User: The target is the RCK C-terminal domain-containing protein from Aquificota.

Target sequence: MKRVGATEVVPQDVIGATRMASYIIHPAVVNFLDLLQHSGDFALKLEEVVVPEDSHFCGRILKEIKIPSKTGAIVIGIKRKDGEFIISPTSSQMILPGDILIVLGTKENIEKLKEYIKESQKVEK

Starting nanobody, numbered sequentially: QVQLQESGGGLVQPGGSLRLSCAASGDFDDDWIMGWYRQAPGHQRELVAVKGPDGSTIYTESVKGRFTISRDNARKMVYLQMNSLKPEDTAVYYCNAVSFYPPGPDPEDYNYWGQGTQVTVSS

Backbone model:
């Protein structure tokens, strides 16, 4: 949706969340997400999720946190508190307090992530 | 690196059943997308079934209701139960694993294939 004044023209290179993510994410993952979107009548969204300072994510690597299996969402980027931006983080990428996670997922996936990131820490095995 | 080894293929009569297995080894975990693809002679490789880390499952239309993909994360196994087999199901079946996050610096570390197992449904 673009804003239009009486004399203003806004060129739109409209790149949907999935298309923007396709420049970052491996094509096989994009293909899987496209299949899910088609089969489920869901739209994928690209959203920012702030890591709370007291989150159980802090100090853990993505492989340990297991965001895809817990929520269905995918972290495609991380904005550090100091302004550094990490694109396409590896499974060994550590999450730090104040990070902003750039995530791809359905509305439901992202809602699950927001709940998961705020859960009280617990020991599971 | 992840290695995939399929087994369970063979010759079966129409209406029969087979269970394909895929053993994953190496740096494999719960967050991978696991799938089965097939390729018949003269055809492009096509999706059969895929299962996401959150349990979501997608089947190609021609196998819905007949095939079931499942995974056992503790044993690092993926299965394809194939029931009511038809001659049209004859193909080489490939296990596929795709990581959401690269496990290392090489971009080729995202996507792995097994060598395939032959399924033949003789009329």
């Amino acid at each position: 949706m673009k804003r239009v004044g009486a004399t203003e023209v806004v060129p739109q290179d409209v790149i949907g969340a999935t298309r923007m993510a396709s420049y970052i994410i491996h094509p096989a993952v994009v293909n899987f997400l496209d299949l899910l979107q088609h089969s489920g009548d869901f739209a994928l969204k690209l959203e920012e999720v702030v890591v709370p300072e007291d989150s159980h994510f802090c100090g853990r690597i993505l492989k340990e946190i297991k965001i895809p299996s817990k929520t269905g969402a995918i972290v495609i980027g991380i904005k550090r508190k100091d302004g550094e931006f990490i694109i396409s983080p590896t499974s060994s990428q550590m999450i730090l307090p104040g990070d902003i996670l750039i995530v791809l997922g359905t509305k439901e996936n992202i809602e699950k992530l927001k709940e998961y990131i705020k859960e009280s820490q617990k020991v599971e095995k | 690196q992840v290695q995939l080894q399929e087994s369970g293929g063979g010759l079966v009569q129409p209406g029969g059943s087979l269970r394909l297995s895929c053993a994953a080894s190496g740096d494999f975990d719960d967050d991978w997308i696991m799938g089965w693809y097939r390729q018949a002679p003269g055809h492009q490789r096509e999706l059969v079934a895929v299962k996401g880390p959150d349990g979501s499952t997608i089947y190609t239309e021609s196998v819905k209701g007949r095939f079931t993909i499942s995974r056992d994360n503790a044993r690092k196994m993926v299965y394809l139960q194939m029931n009511s087999l038809k001659p049209e199901d004859t193909a080489v079946y490939y296990c596929n694993a795709v990581s959401f996050y690269p496990p290392g610096p090489d971009p080729e570390d995202y996507n792995y294939w097994g060598q395939g197992t032959q399924v033949t449904v003789s009329s």

Every structure and binding outcome here is computed, not measured.

What does Y101→R do? This CDR3 tyrosine lies against the target's L62, P68, V75, T90 and S91 and hydrogen-bonds to the V75 backbone.

Reply: Predicted binding is far weaker, so the starting sequence remains the template. No reliable binding position emerges. The ring probably fills a partly nonpolar site that a flexible, charged arginine suits poorly.

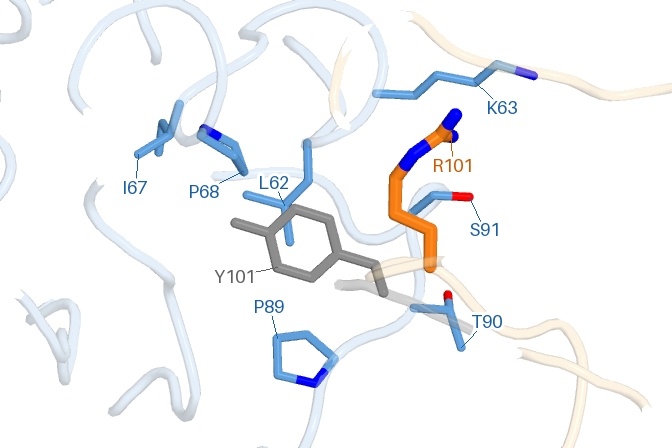
Y101→R overlaid on the starting pose near the target's L62, P68, T90 and S91, with the old side chain gray, the new one orange and target residues blue. Each close-up shows one of several predicted models, with close polar atoms joined by dashes; only those that persist from model to model count as bonds in the text.

User: What about G104→S, in CDR3, where the glycine only grazes the target's T90?

Reply: This design scores above the template and replaces it. Serine also only grazes T90. Elsewhere, the binder's I58 reaches the target's S39 and its P107 backbone hydrogen-bonds to the target's H26, while contacts with the target's V29 and T90 drop away. Any benefit may come indirectly, through loop shape.

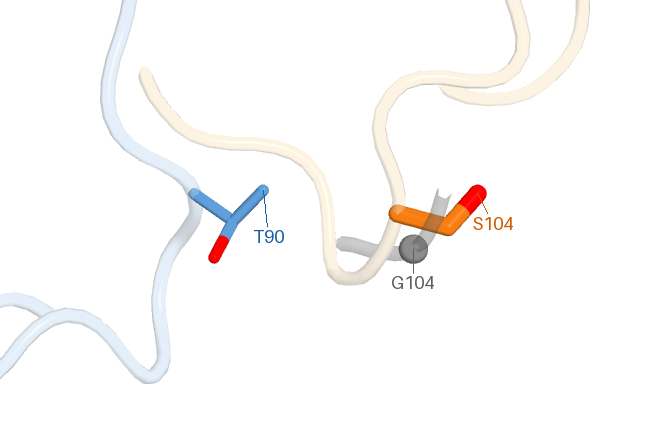
G104→S beside the target's T90.

User: And D54→A + F100→L + P105→F? On the target, D54 in CDR2 touches G72, F100 meets V29, F32, P68 and I74, and P105 brushes T90.

Reply: The combination is computed to be favorable and becomes the template. A54 makes only glancing contacts, L100 keeps all its partners but F32, and F105 settles against the target's H26, P27 and S88. The binder's S56 also picks up the target's F42. The new ring's packing is a plausible contributor, but no mutation can be credited individually.

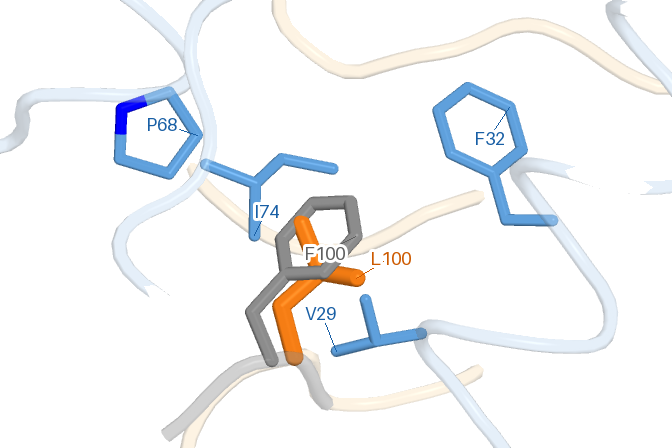
F100→L among the target's V29, F32, P68 and I74.

User: How does D29→Y + S56→G fare? D29, in CDR1, forms a salt bridge with the target's K63, and S56, in CDR2, rests on its F42.

Reply: It is a much poorer predicted binder, and the template stays. Y29 touches and hydrogen-bonds to K63 but lacks the opposite charge, while G56 has no lasting target contact. Either loss could matter.

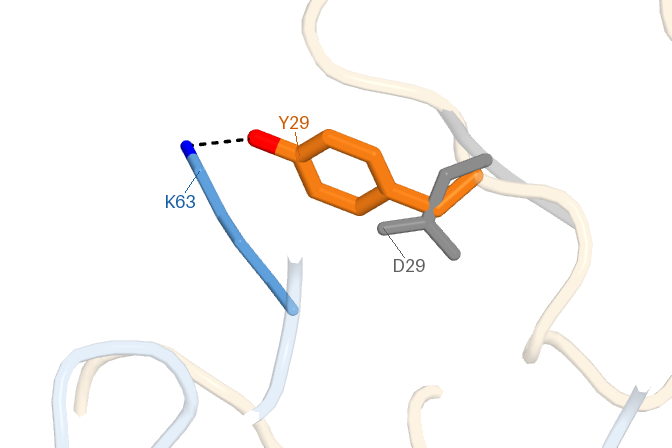
D29→Y next to the target's K63.

User: What happens with Y110→S, whose CDR3 ring leans on the target's H26 and A28?

Reply: Predicted binding is weaker, so tyrosine is kept. Serine reaches H26 but not A28, and the binder's S104 and F105 lose their hold on H26. The ring may both cover this patch and support the neighboring loop.

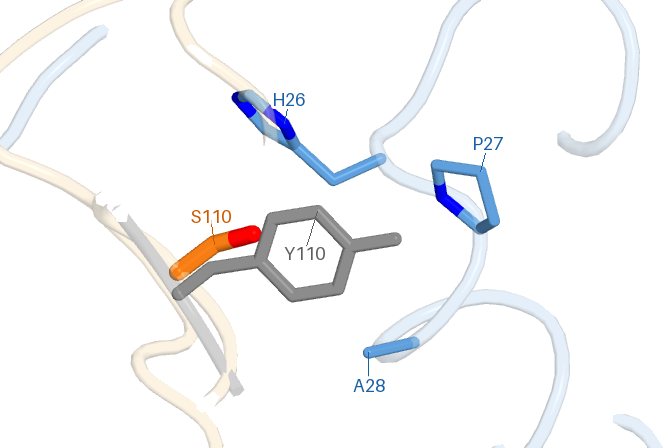
Y110→S near the target's H26, P27 and A28.

User: What of D31→M + V50→F? D31, in CDR1, touches the target's K66 and P68 and hydrogen-bonds to S69 through both its side chain and backbone. V50, in CDR2, contacts the target's F32.

Reply: The pair scores far below the template and is dropped. M31 retains only K66, F50 still meets F32, and the binder shifts, losing its salt bridges to the target's K63. Methionine cannot reproduce aspartate's hydrogen bonds, though the larger F50 could also be responsible.

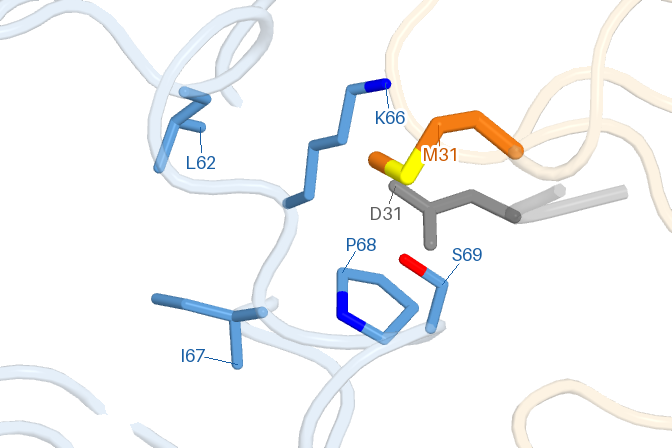
D31→M by the target's K66, P68 and S69.

User: And L100→Y + P103→Y? L100 sits against the target's V29, P68 and I74, while P103 hardly reaches T90.

Reply: This is computed to be unfavorable, leaving the template unchanged. Y100 adds the target's F32, and Y103 merely skims T90 and S91. Meanwhile the binder's Y101, S104 and F105 lose contacts with T90, H26 and P27, respectively. Extra bulk or the missing proline may rearrange CDR3.

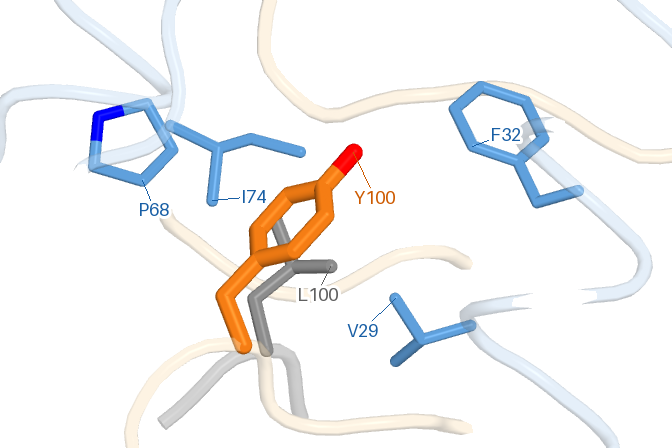
L100→Y among the target's V29, F32, P68 and I74.

User: What does D29→Q do alone, at the salt bridge with the target's K63?

Reply: It gives a poorer predicted binder, so aspartate stays. Glutamine only brushes the target's K63 and K66. Together with the tyrosine design, this suggests that negative charge suits these lysines better than hydrogen-bonding ability alone.

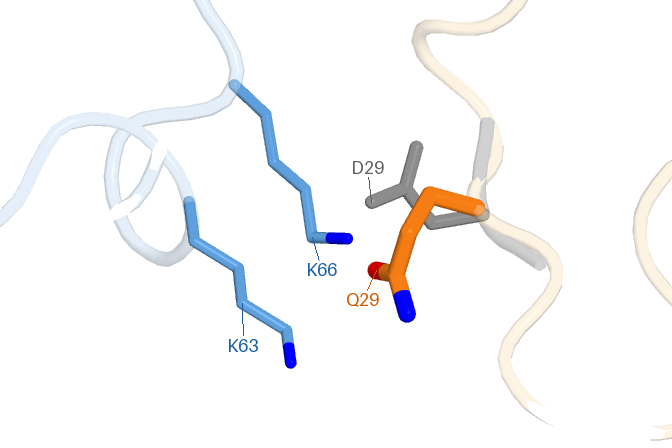
D29→Q near the target's K63 and K66.

User: How about S99→D + S104→G, both in CDR3? S99 grazes the target's A28, and the S104 backbone hydrogen-bonds to its H26.

Reply: Predicted binding is stronger, and this is the new template. D99 still grazes A28, G104 keeps the backbone bond, and the binder's F105 loses the target's S88. These contacts don't explain the gain. Position 104 is glycine again, so the earlier serine is dispensable in this setting.

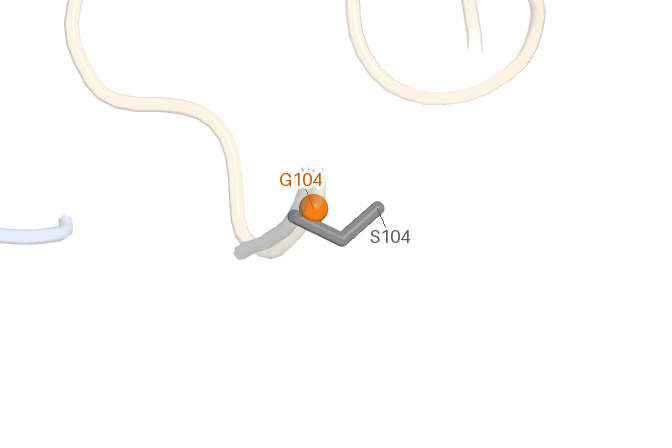
S104→G, with no target residue close enough to be drawn.

User: What comes of P53→H + S56→D + V98→L? On the target, P53 in CDR2 touches F32, P68 and S69, S56 touches F42, and V98 in CDR3 touches A28.

Reply: The design scores well below the template and is set aside. H53 trades S69 for the target's I74 and G72, hydrogen-bonding to the G72 backbone, and L98 adds the target's N31 and F32. However, D56 leaves F42 and the binder's V50 leaves F32. Crowding around F32, or a charge beside the nonpolar F42, might outweigh the additions.

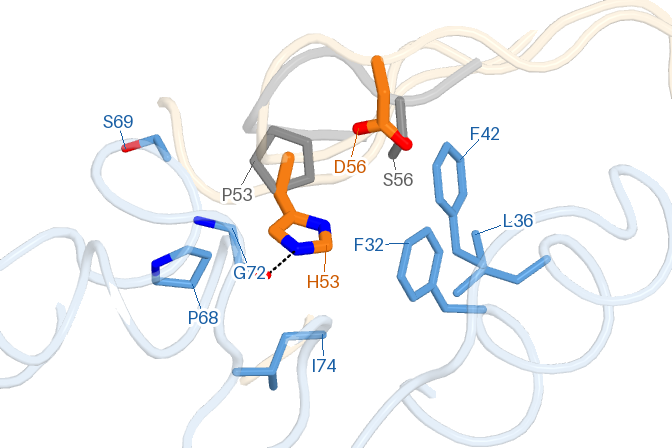
P53→H + S56→D around the target's F32, F42, P68 and G72.

User: And P53→V + P102→A + F105→S? P53 meets the target's F32, P68 and S69, P102 its H26, and F105 its H26 and P27.

Reply: These are computed to be strongly unfavorable, and none is kept. V53 swaps S69 for G72, A102 makes a backbone hydrogen bond to H26, and S105 holds only P27. Removing two prolines and an aromatic ring may loosen the loops and thin their packing, though the effects can't be separated.

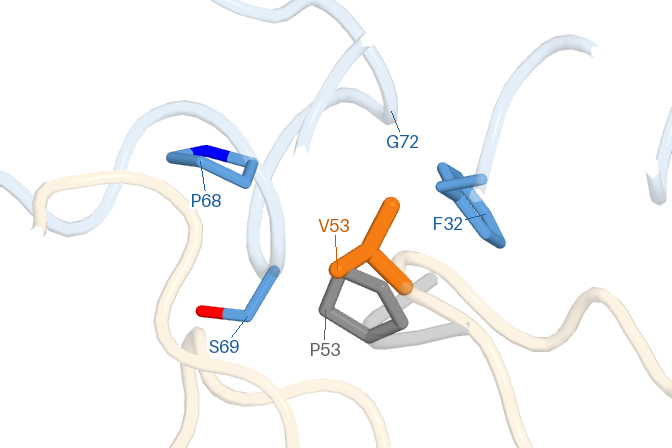
P53→V near the target's F32, P68, S69 and G72.

User: What about G52→L + S56→G, in CDR2? G52 has only faint contact with the target's F32, and S56 lies on its F42.

Reply: Predicted binding is much weaker, so the template stands. L52 presses on F32, but G56 lets go of F42, and the binder's V50 and I58 lose the target's F32 and L36, respectively. Leucine may displace its neighbors. Every design replacing S56 has lost F42 and scored far lower, though always with other mutations present.

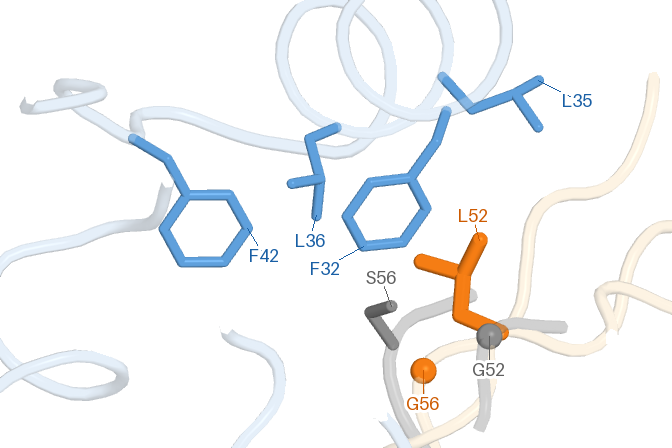
G52→L + S56→G facing the target's F32, L35, L36 and F42.

User: How does I58→N do? This CDR2 isoleucine rests on the target's helical L35 and L36.

Reply: It scores far below the template and isn't carried forward. Asparagine hydrogen-bonds to the L35 backbone but gives up the leucine packing, and the binder's V50 and S56 lose the target's F32 and F42. A polar bond apparently cannot replace hydrophobic contact here.

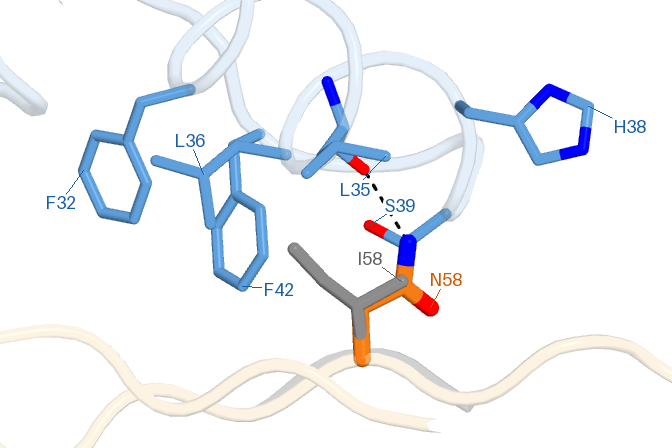
I58→N by the target's F32, L35, L36 and F42.

User: And D31→Y, where aspartate touches the target's K66 and P68 and hydrogen-bonds to S69?

Reply: The mutation is computed to be unfavorable, and D31 stays. Tyrosine lies against the target's K63 and P68 but, like methionine, loses the S69 bonds. A short, acidic hydrogen-bond acceptor seems to fit better than either larger residue.

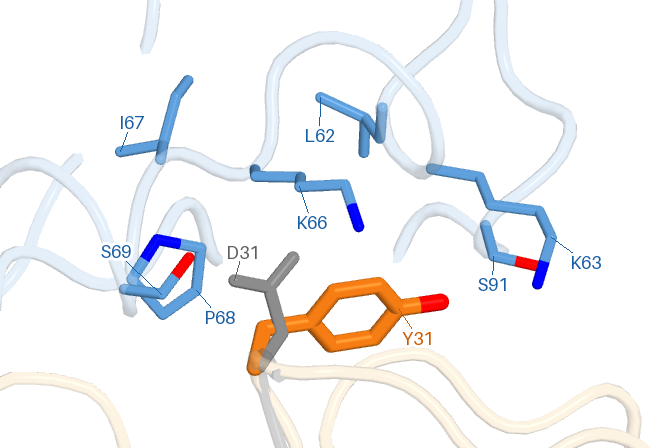
D31→Y near the target's K63, K66, P68 and S69.

User: What does A54→S + Y110→R do? A54 skims the target's P68, S69, T71 and G72, and Y110 covers its H26 and A28.

Reply: The result is a far poorer predicted binder, and the template is retained. S54 remains peripheral, R110 keeps only H26, and the binder's P102 and G104 lose H26. This echoes Y110→S and points toward the missing ring, though S54 may contribute.

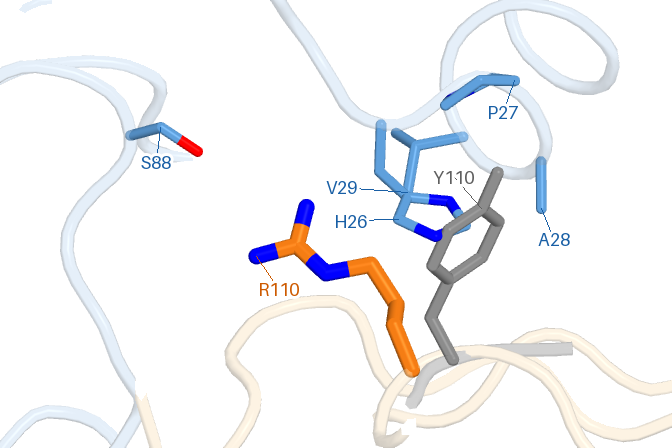
Y110→R near the target's H26, P27 and A28.

User: Which design is best overall?

Reply: The current template, carrying D54→A + S99→D + F100→L + P105→F relative to the start. Its predicted binding is far stronger than the starting nanobody's, and its interface is modelled with confidence.

Final sequence: QVQLQESGGGLVQPGGSLRLSCAASGDFDDDWIMGWYRQAPGHQRELVAVKGPAGSTIYTESVKGRFTISRDNARKMVYLQMNSLKPEDTAVYYCNAVDLYPPGFDPEDYNYWGQGTQVTVSS

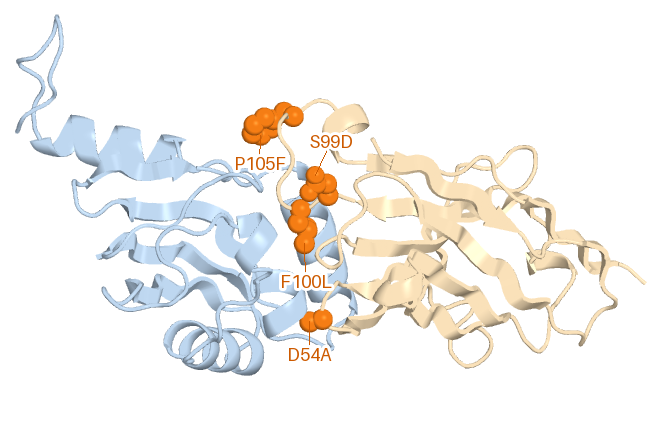
The whole final complex, with the target pale blue, the binder pale orange and side chains that differ from the start as orange spheres.

User: What does this target want from a binder?

Reply: The predictions favor tyrosine at binder position 101, against the target's L62, P68 and V75, and a hydrophobic side chain at 58, against its L35 and L36. They also favor aspartate at 31 to hydrogen-bond with the target's S69, aspartate at 29 near its K63, and tyrosine at 110 over its H26 and A28. Each preference is supported by a single mutation, although the D29 salt bridge isn't a firm contact in the final model.

Less certain, because these positions changed only in combinations, are the binder's L100 on the target's V29, P68 and I74, its P102 and F105 around the target's H26, its compact V50, G52 and P53 near the target's F32, and its S56 beside the target's F42.

The predictions argue against arginine at binder position 101, a polar residue at 58, losing the acids at 29 and 31 or the ring at 110, and, more tentatively, adding bulk around the target's F32.